Mutating a minibinder against a Collinsella DUF86 protein

The target is a DUF86 domain-containing protein from the bacterium Collinsella. The site is a mostly helical surface with a few loop residues, and it mixes charged, polar and hydrophobic side chains.

Target sequence: MIARKSDGLRAQEVLEAIAETNERIKAFDITEDQFLHANDVRTRALADSLLMCALRVTEEAGKLSERSQRLHPEIEWRGIIGMRNYLAHDYGNVDRSVVWDAVTMEFPAPERACRQIVSESER

The starting design is a helical minibinder of 75 residues: MRAYSPRLQEAMRLFEEVRAYAIAFGHRERLRFITEQYDGLMAARDAGDNDETQNQAAFLLDMFRRLLIRLRREQ

The predicted pose of the binder on its target:
Amino acid sequence: MIARKSDGLRAQEVLEAIAETNERIKAFDITEDQFLHANDVRTRALADSLLMCALRVTEEAGKLSERSQRLHPEIEWRGIIGMRNYLAHDYGNVDRSVVWDAVTMEFPAPERACRQIVSESER
Amino acid sequence: MRAYSPRLQEAMRLFEEVRAYAIAFGHRERLRFITEQYDGLMAARDAGDNDETQNQAAFLLDMFRRLLIRLRREQ
Repeated sequence: MIARKSDGLRAQEVLEAIAETNERIKAFDITEDQFLHANDVRTRALADSLLMCALRVTEEAGKLSERSQRLHPEIEWRGIIGMRNYLAHDYGNVDRSVVWDAVTMEFPAPERACRQIVSESER
Repeated sequence: MRAYSPRLQEAMRLFEEVRAYAIAFGHRERLRFITEQYDGLMAARDAGDNDETQNQAAFLLDMFRRLLIRLRREQ
């Protein structure tokens, strides 16, 4: 893969992972309060599932080329890398509010950037 | 130690504010969690790992902002 096409493929992976998080939240029909506080096995499974999706998002987004990152200065790229490192760290429990905020509030901006990156790679 | 990293300074300031809320409202688990994250940031800074410090500061700044908003609403 040439470098520019590799960013397109990575951006597509980001979009797929984000879409998966949205699909899973909708399928579970869960509120923020339930996600943060319920302790049943179903909610724990959703939390683990969204964590894996968030790892995919931050891993692939953090690997986008320096050029792509410079073209999208509206994205806090260091924050994405920091988030990936937090999510991957195996000390203590990952705070569910961090996962929820990532998938519901943080991901729309890198989603928009990745849509542009994919569009440019198809030209 | 504020000369060259506005993100780091703001993250440190927000940590104290979130910590105060966590103590005041008895959020023991959350207090432990944010303290662990803050200690990791300070360790990276003390080790001189500038890239890691900036990555953690950028993430924690955003996380502390969101957590503070959430804690205020739970009042």

All structures and effects here are computed by comparing predicted complexes, and none is measured. Each variant is made from the current lead, the best design so far, and judged against it. Mutations always refer to binder residues.

The first variant is R70Q, in helix 3, where the arginine forms salt bridges with target E32 and D101 and rests against S97. The predicted effect is strongly negative. Glutamine makes no lasting contact, and binder R66 also stops packing against target D101. A shorter, neutral side chain probably cannot replace a positive charge between these acids.

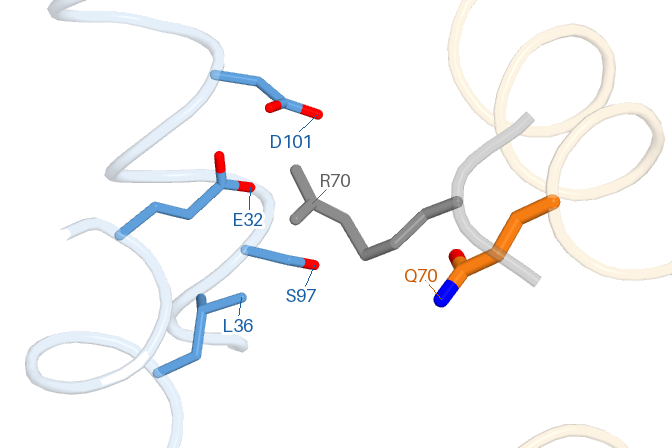
R70Q with target E32, L36, S97 and D101, showing the old side chain in gray, the new one in orange and target residues in blue. Each close-up shows one of several predicted models, with close polar atoms joined by dashes; some don't hold up in repeat predictions, and the text doesn't count them.

E36R reverses the charge of a helix 2 glutamate that has no stable contact with the target. It is predicted to be tolerated, with no gain, and is not kept. The arginine only grazes target D90 and N93, apparently too lightly to matter.

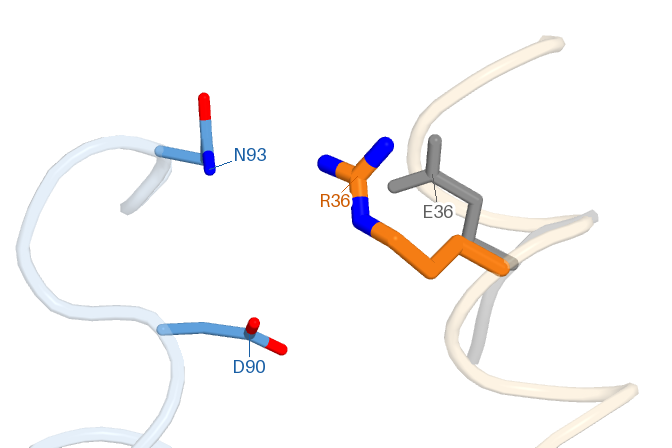
E36R with target D90 and N93.

E52H replaces a helix 3 glutamate that just brushes target N85. This variant outperforms the starting design in silico and becomes the current lead. Histidine touches N85 just as lightly, but binder Q56 now packs against target G82 and hydrogen bonds to N85, while binder D51 loses a backbone hydrogen bond to target R78. The benefit may therefore be indirect, coming from a better seated Q56.

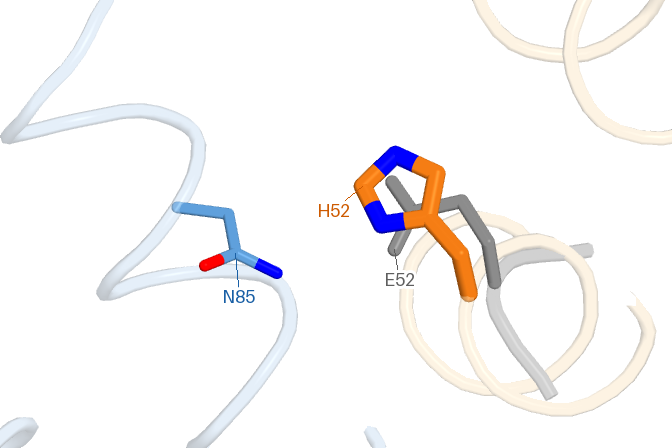
E52H beside target N85.

In helix 2, R32P puts proline in place of an arginine that skims target N93. The predicted effect is neutral, so the current lead stays. Proline has no stable target contact, and hydrogen bonds from binder Q37 to target D90 and from binder Q54 to target R78 disappear, suggesting that neither contributes much.

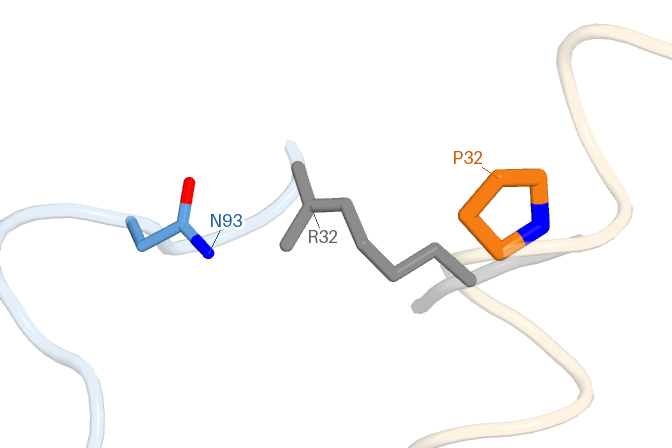
R32P near target N93.

F59Q changes a helix 3 phenylalanine whose ring lies against target G82, M83, Y86 and V98. The mutation is predicted to be severely damaging. The binder can no longer be placed reliably on the target, so its new contacts cannot be read. A polar amide is probably a poor substitute for a ring on this largely nonpolar patch.

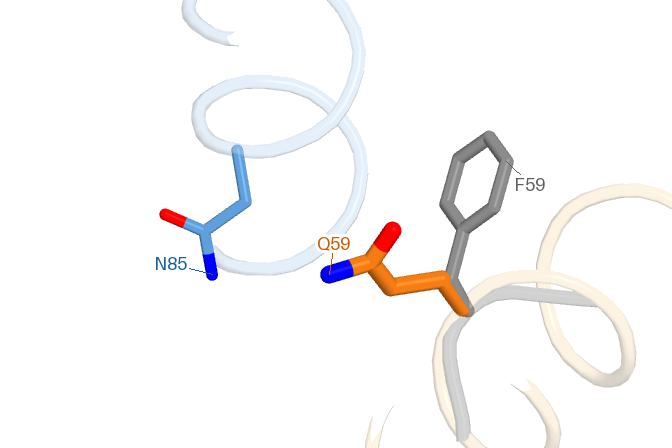
F59Q with target N85, the old binder overlaid on the new pose.

N55V alters a helix 3 asparagine that hydrogen bonds to target R78 and packs against R78 and I81. The variant is predicted to bind much more weakly. Valine keeps the packing but cannot make the hydrogen bond. Binder D51 also loses its salt bridge to R78, and binder Q56 lets go of target G82 and N85, so the asparagine seems to support a wider polar network.

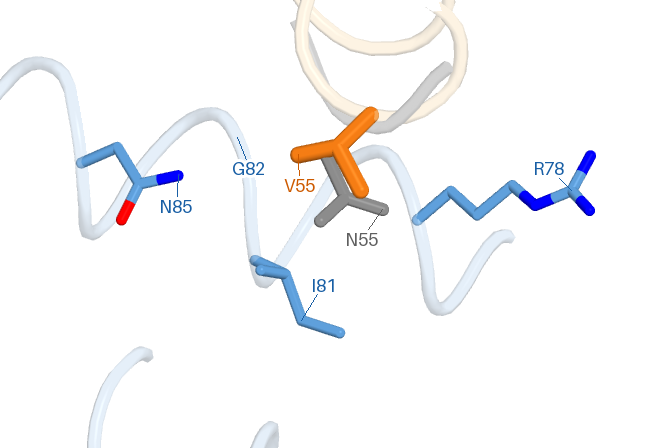
N55V with target R78, I81, G82 and N85.

R7E flips the charge of a helix 1 arginine that forms a salt bridge with target E76. The change is predicted to be tolerated, though it is not carried forward. Like charges now sit close together at no evident cost, perhaps because water screens this pair.

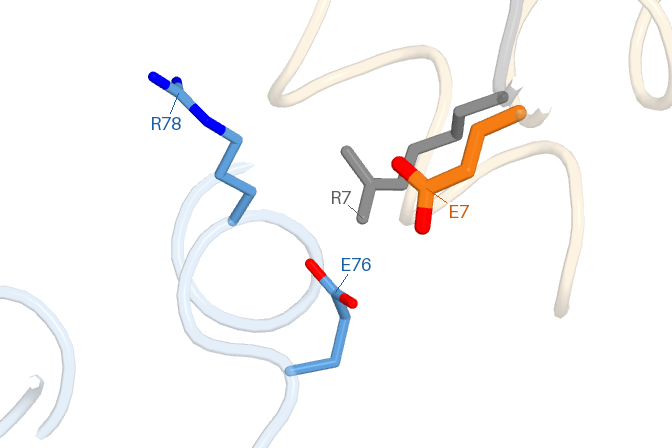
R7E with target E76 and R78.

N55S puts a smaller polar residue in place of the asparagine that contacts target R78 and I81. It underperforms the current lead in silico. Serine still hydrogen bonds to R78 and touches I81, and binder D51 regains its backbone hydrogen bond to R78. However, position 55 no longer packs against R78, nor binder Q56 against target G82, which suggests that fit matters alongside hydrogen bonding.

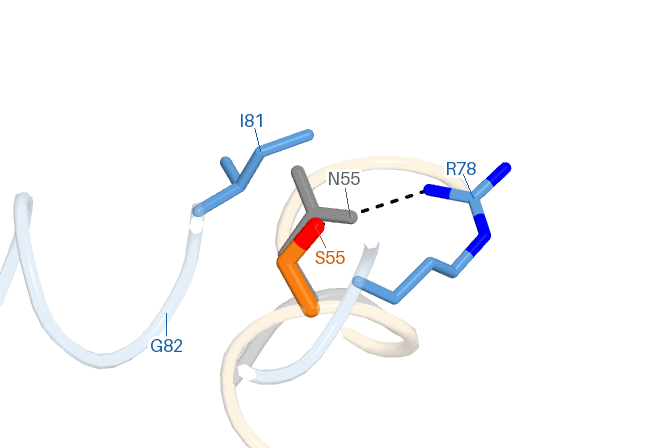
N55S with target R78, I81 and G82.

Q56M swaps the helix 3 glutamine that sits against target G82 and hydrogen bonds to N85. Predicted binding is about the same, and glutamine stays. Methionine keeps the G82 contact without the hydrogen bond, binder H52 now packs against N85, and binder Q54 loses its hydrogen bond to target R78. The added packing may offset the polar losses.

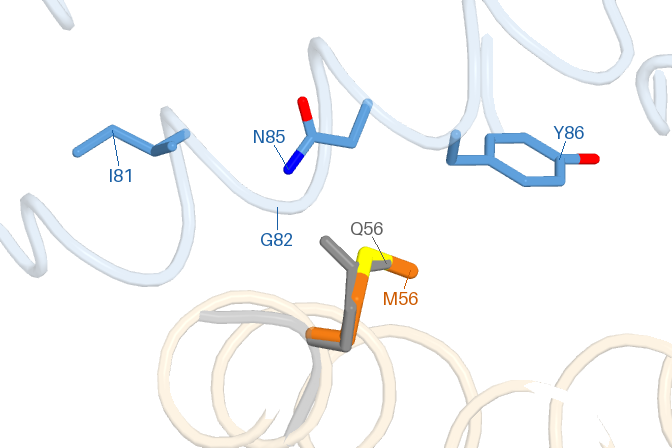
Q56M with target I81, G82, N85 and Y86.

F59V trades the ring that covers target G82, M83, Y86 and V98 for a small, branched hydrophobic group. The predicted effect is large and negative. No dependable binding arrangement emerges, plausibly because valine is too short to span the patch.

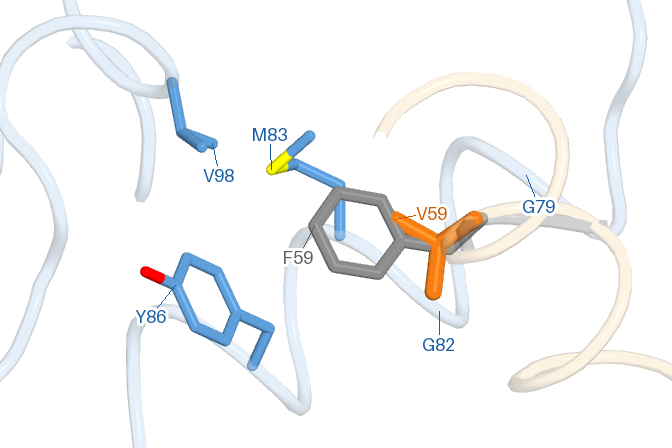
F59V with target G79, G82, M83, Y86 and V98.

N55E introduces an acid where asparagine hydrogen bonds to target R78 and lies against I81. This variant underperforms by a wide margin in silico. Glutamate packs against both residues but forms neither a hydrogen bond nor a salt bridge with R78, and binder Q56 loses its contacts with target G82 and N85. An opposite charge seems to be of little use without suitable geometry.

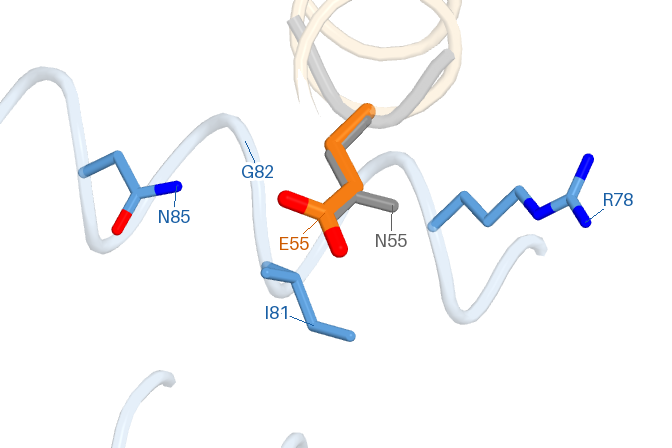
N55E with target R78, I81, G82 and N85.

F59I places isoleucine where phenylalanine meets target G82, M83, Y86 and V98. It is predicted to be highly damaging. The binder's position on the target becomes uncertain. Hydrophobicity alone appears insufficient, and a side chain that branches next to the backbone probably cannot mimic the reach of a flat ring.

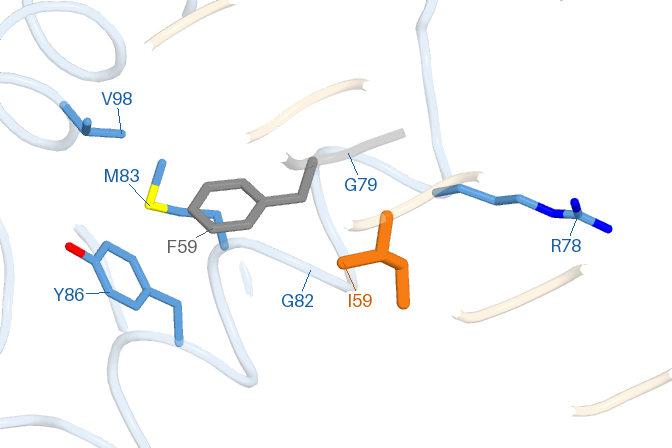
F59I with target R78, G79, G82, M83, Y86 and V98.

R30K exchanges one positive residue for another in helix 2, where arginine forms a salt bridge with target D95. The variant is predicted to bind more tightly and becomes the current lead, now carrying E52H+R30K. Lysine keeps the salt bridge and adds a hydrogen bond to target S97. Its compact charged tip may fit this spot better than arginine's broad one.

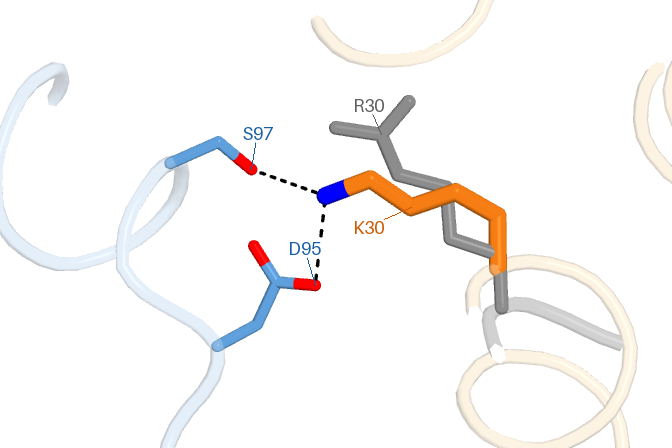
R30K with target D95 and S97.

L14A trims a helix 1 leucine that makes no persistent contact with the target. The mutation is predicted to be advantageous and joins E52H+R30K in the current lead. Alanine has no stable target contact either. Binder R7 is no longer close to the like charge of target R78, but binder K30 loses its hydrogen bond to target S97, and binder F33 its packing against target V98. These contacts do not clearly explain the gain.

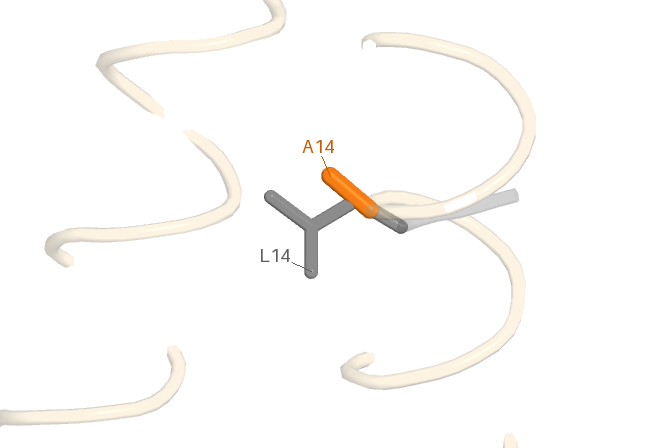
L14A, with no target residue near enough to be drawn.

N55A removes the amide of the asparagine that hydrogen bonds to target R78 and leans on I81. The predicted effect is negative. Alanine retains only the I81 contact, binder D51 loses its salt bridge to R78, and binder Q56 disengages from target G82 and N85. Every replacement tried here disturbs Q56, so asparagine's particular size and polarity likely help to position its neighbors.

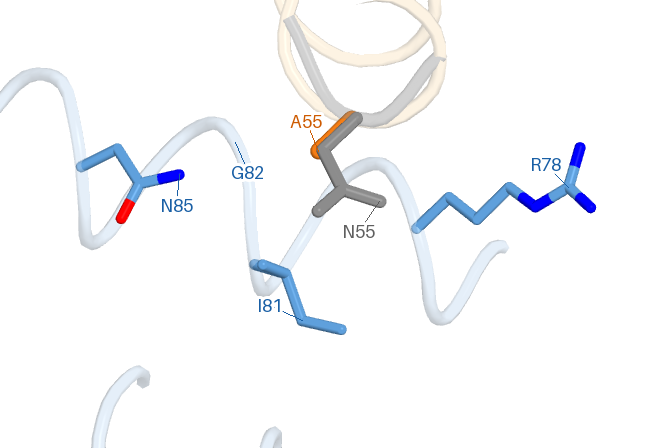
N55A with target R78, I81, G82 and N85.

Q37N shortens a helix 2 glutamine that rests on target Y86. It performs about as well as the current lead in silico and is not adopted. Asparagine only just reaches Y86, suggesting that close packing from this position is dispensable.

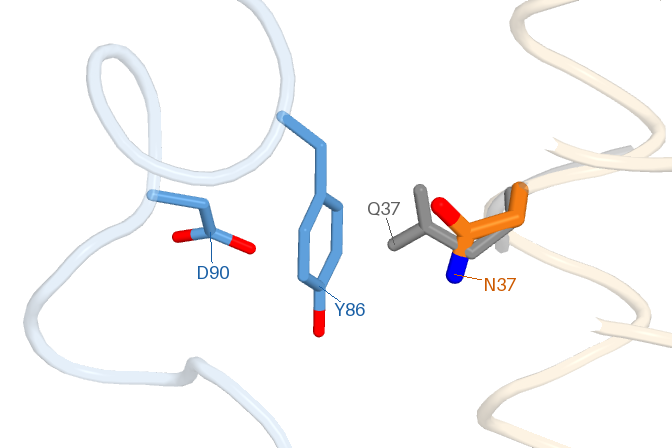
Q37N with target Y86 and D90.

F59L substitutes leucine for the ring, which in the current lead contacts target G79, G82, M83, Y86 and V98. The variant is predicted to bind more weakly. Leucine holds on to G82, M83 and Y86 but misses G79 and V98. Binder F33 picks up V98, while binder Q56 loses target G82 and N85. Leucine may imitate the ring better than valine or isoleucine does, yet still cover too little of the patch.

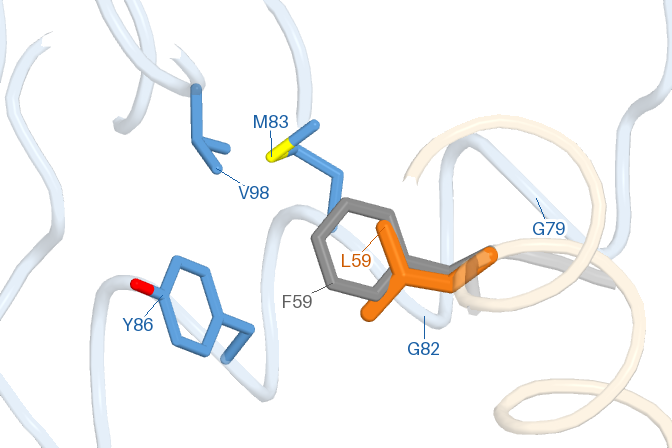
F59L with target G79, G82, M83, Y86 and V98.

E36R is tried on the updated lead, where the glutamate still lacks a stable target contact. The predicted effect is again neutral, and the mutation is left out. Arginine merely brushes target N93, consistent with a position on the fringe of the interface.

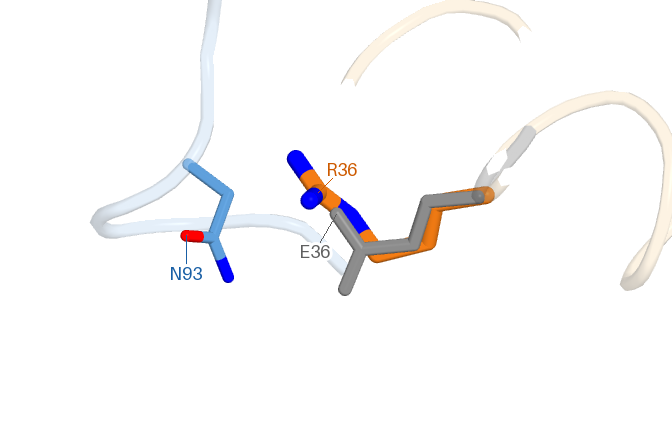
E36R near target N93.

R70G removes the side chain that bridges to target E32 and D101 and lies along L36 and S97. It is predicted to be damaging. Glycine keeps none of those contacts. As with glutamine, the lost charge pairing is the likely cause, and glycine may also loosen the helix.

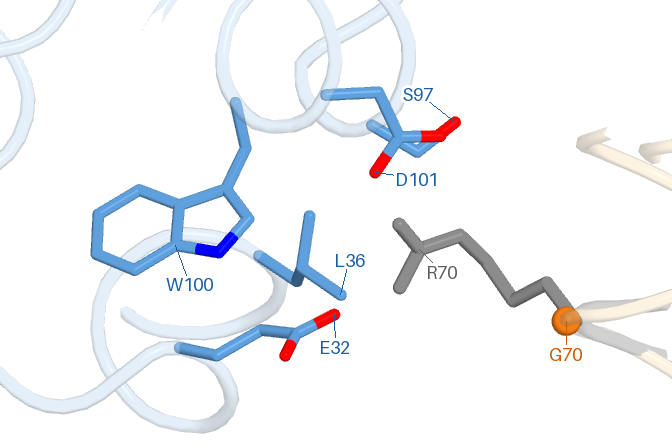
R70G with target E32, L36, S97, W100 and D101.

The best design overall is L14A+R30K+E52H. It far outperforms the starting design in silico, and its interface is predicted with confidence.

Final sequence: MRAYSPRLQEAMRAFEEVRAYAIAFGHREKLRFITEQYDGLMAARDAGDNDHTQNQAAFLLDMFRRLLIRLRREQ

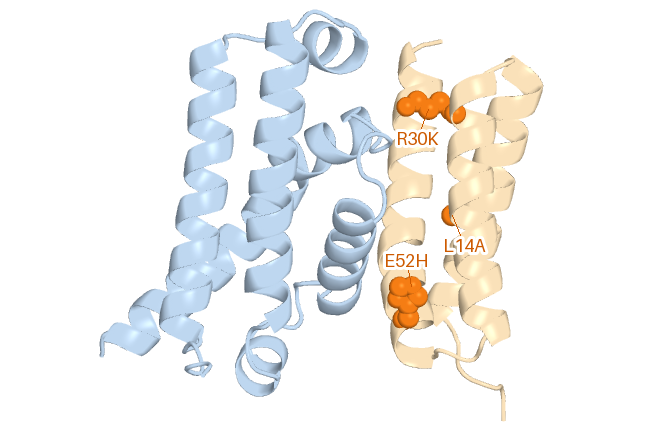
The final complex, with the target in pale blue, the binder in pale orange and the side chains that differ from the start as orange spheres.

The predictions favor a binder whose helix 3 carries the interface through positions 59, 55 and 70. Position 59 does best with a broad aromatic ring, phenylalanine, across target G79, G82, M83, Y86 and V98. Position 55 does best with asparagine, which hydrogen bonds to target R78 and packs against I81. Position 70 favors a long, positive arginine that pairs with target E32 and D101. Nearby, binder R66 and R73 form salt bridges with target E106 and E32 respectively, though neither is tested by mutation.

Around that core, the predictions favor lysine at binder position 30, facing target D95, along with histidine at 52 and alanine at 14, whose benefits appear indirect. Binder positions 7, 32, 36, 37 and 56 accept the substitutions tried without improving. The changes to avoid, by these predictions, are replacing the ring at 59 with a polar or aliphatic group, shrinking, branching or acidifying the side chain at 55, and removing the positive charge at 70.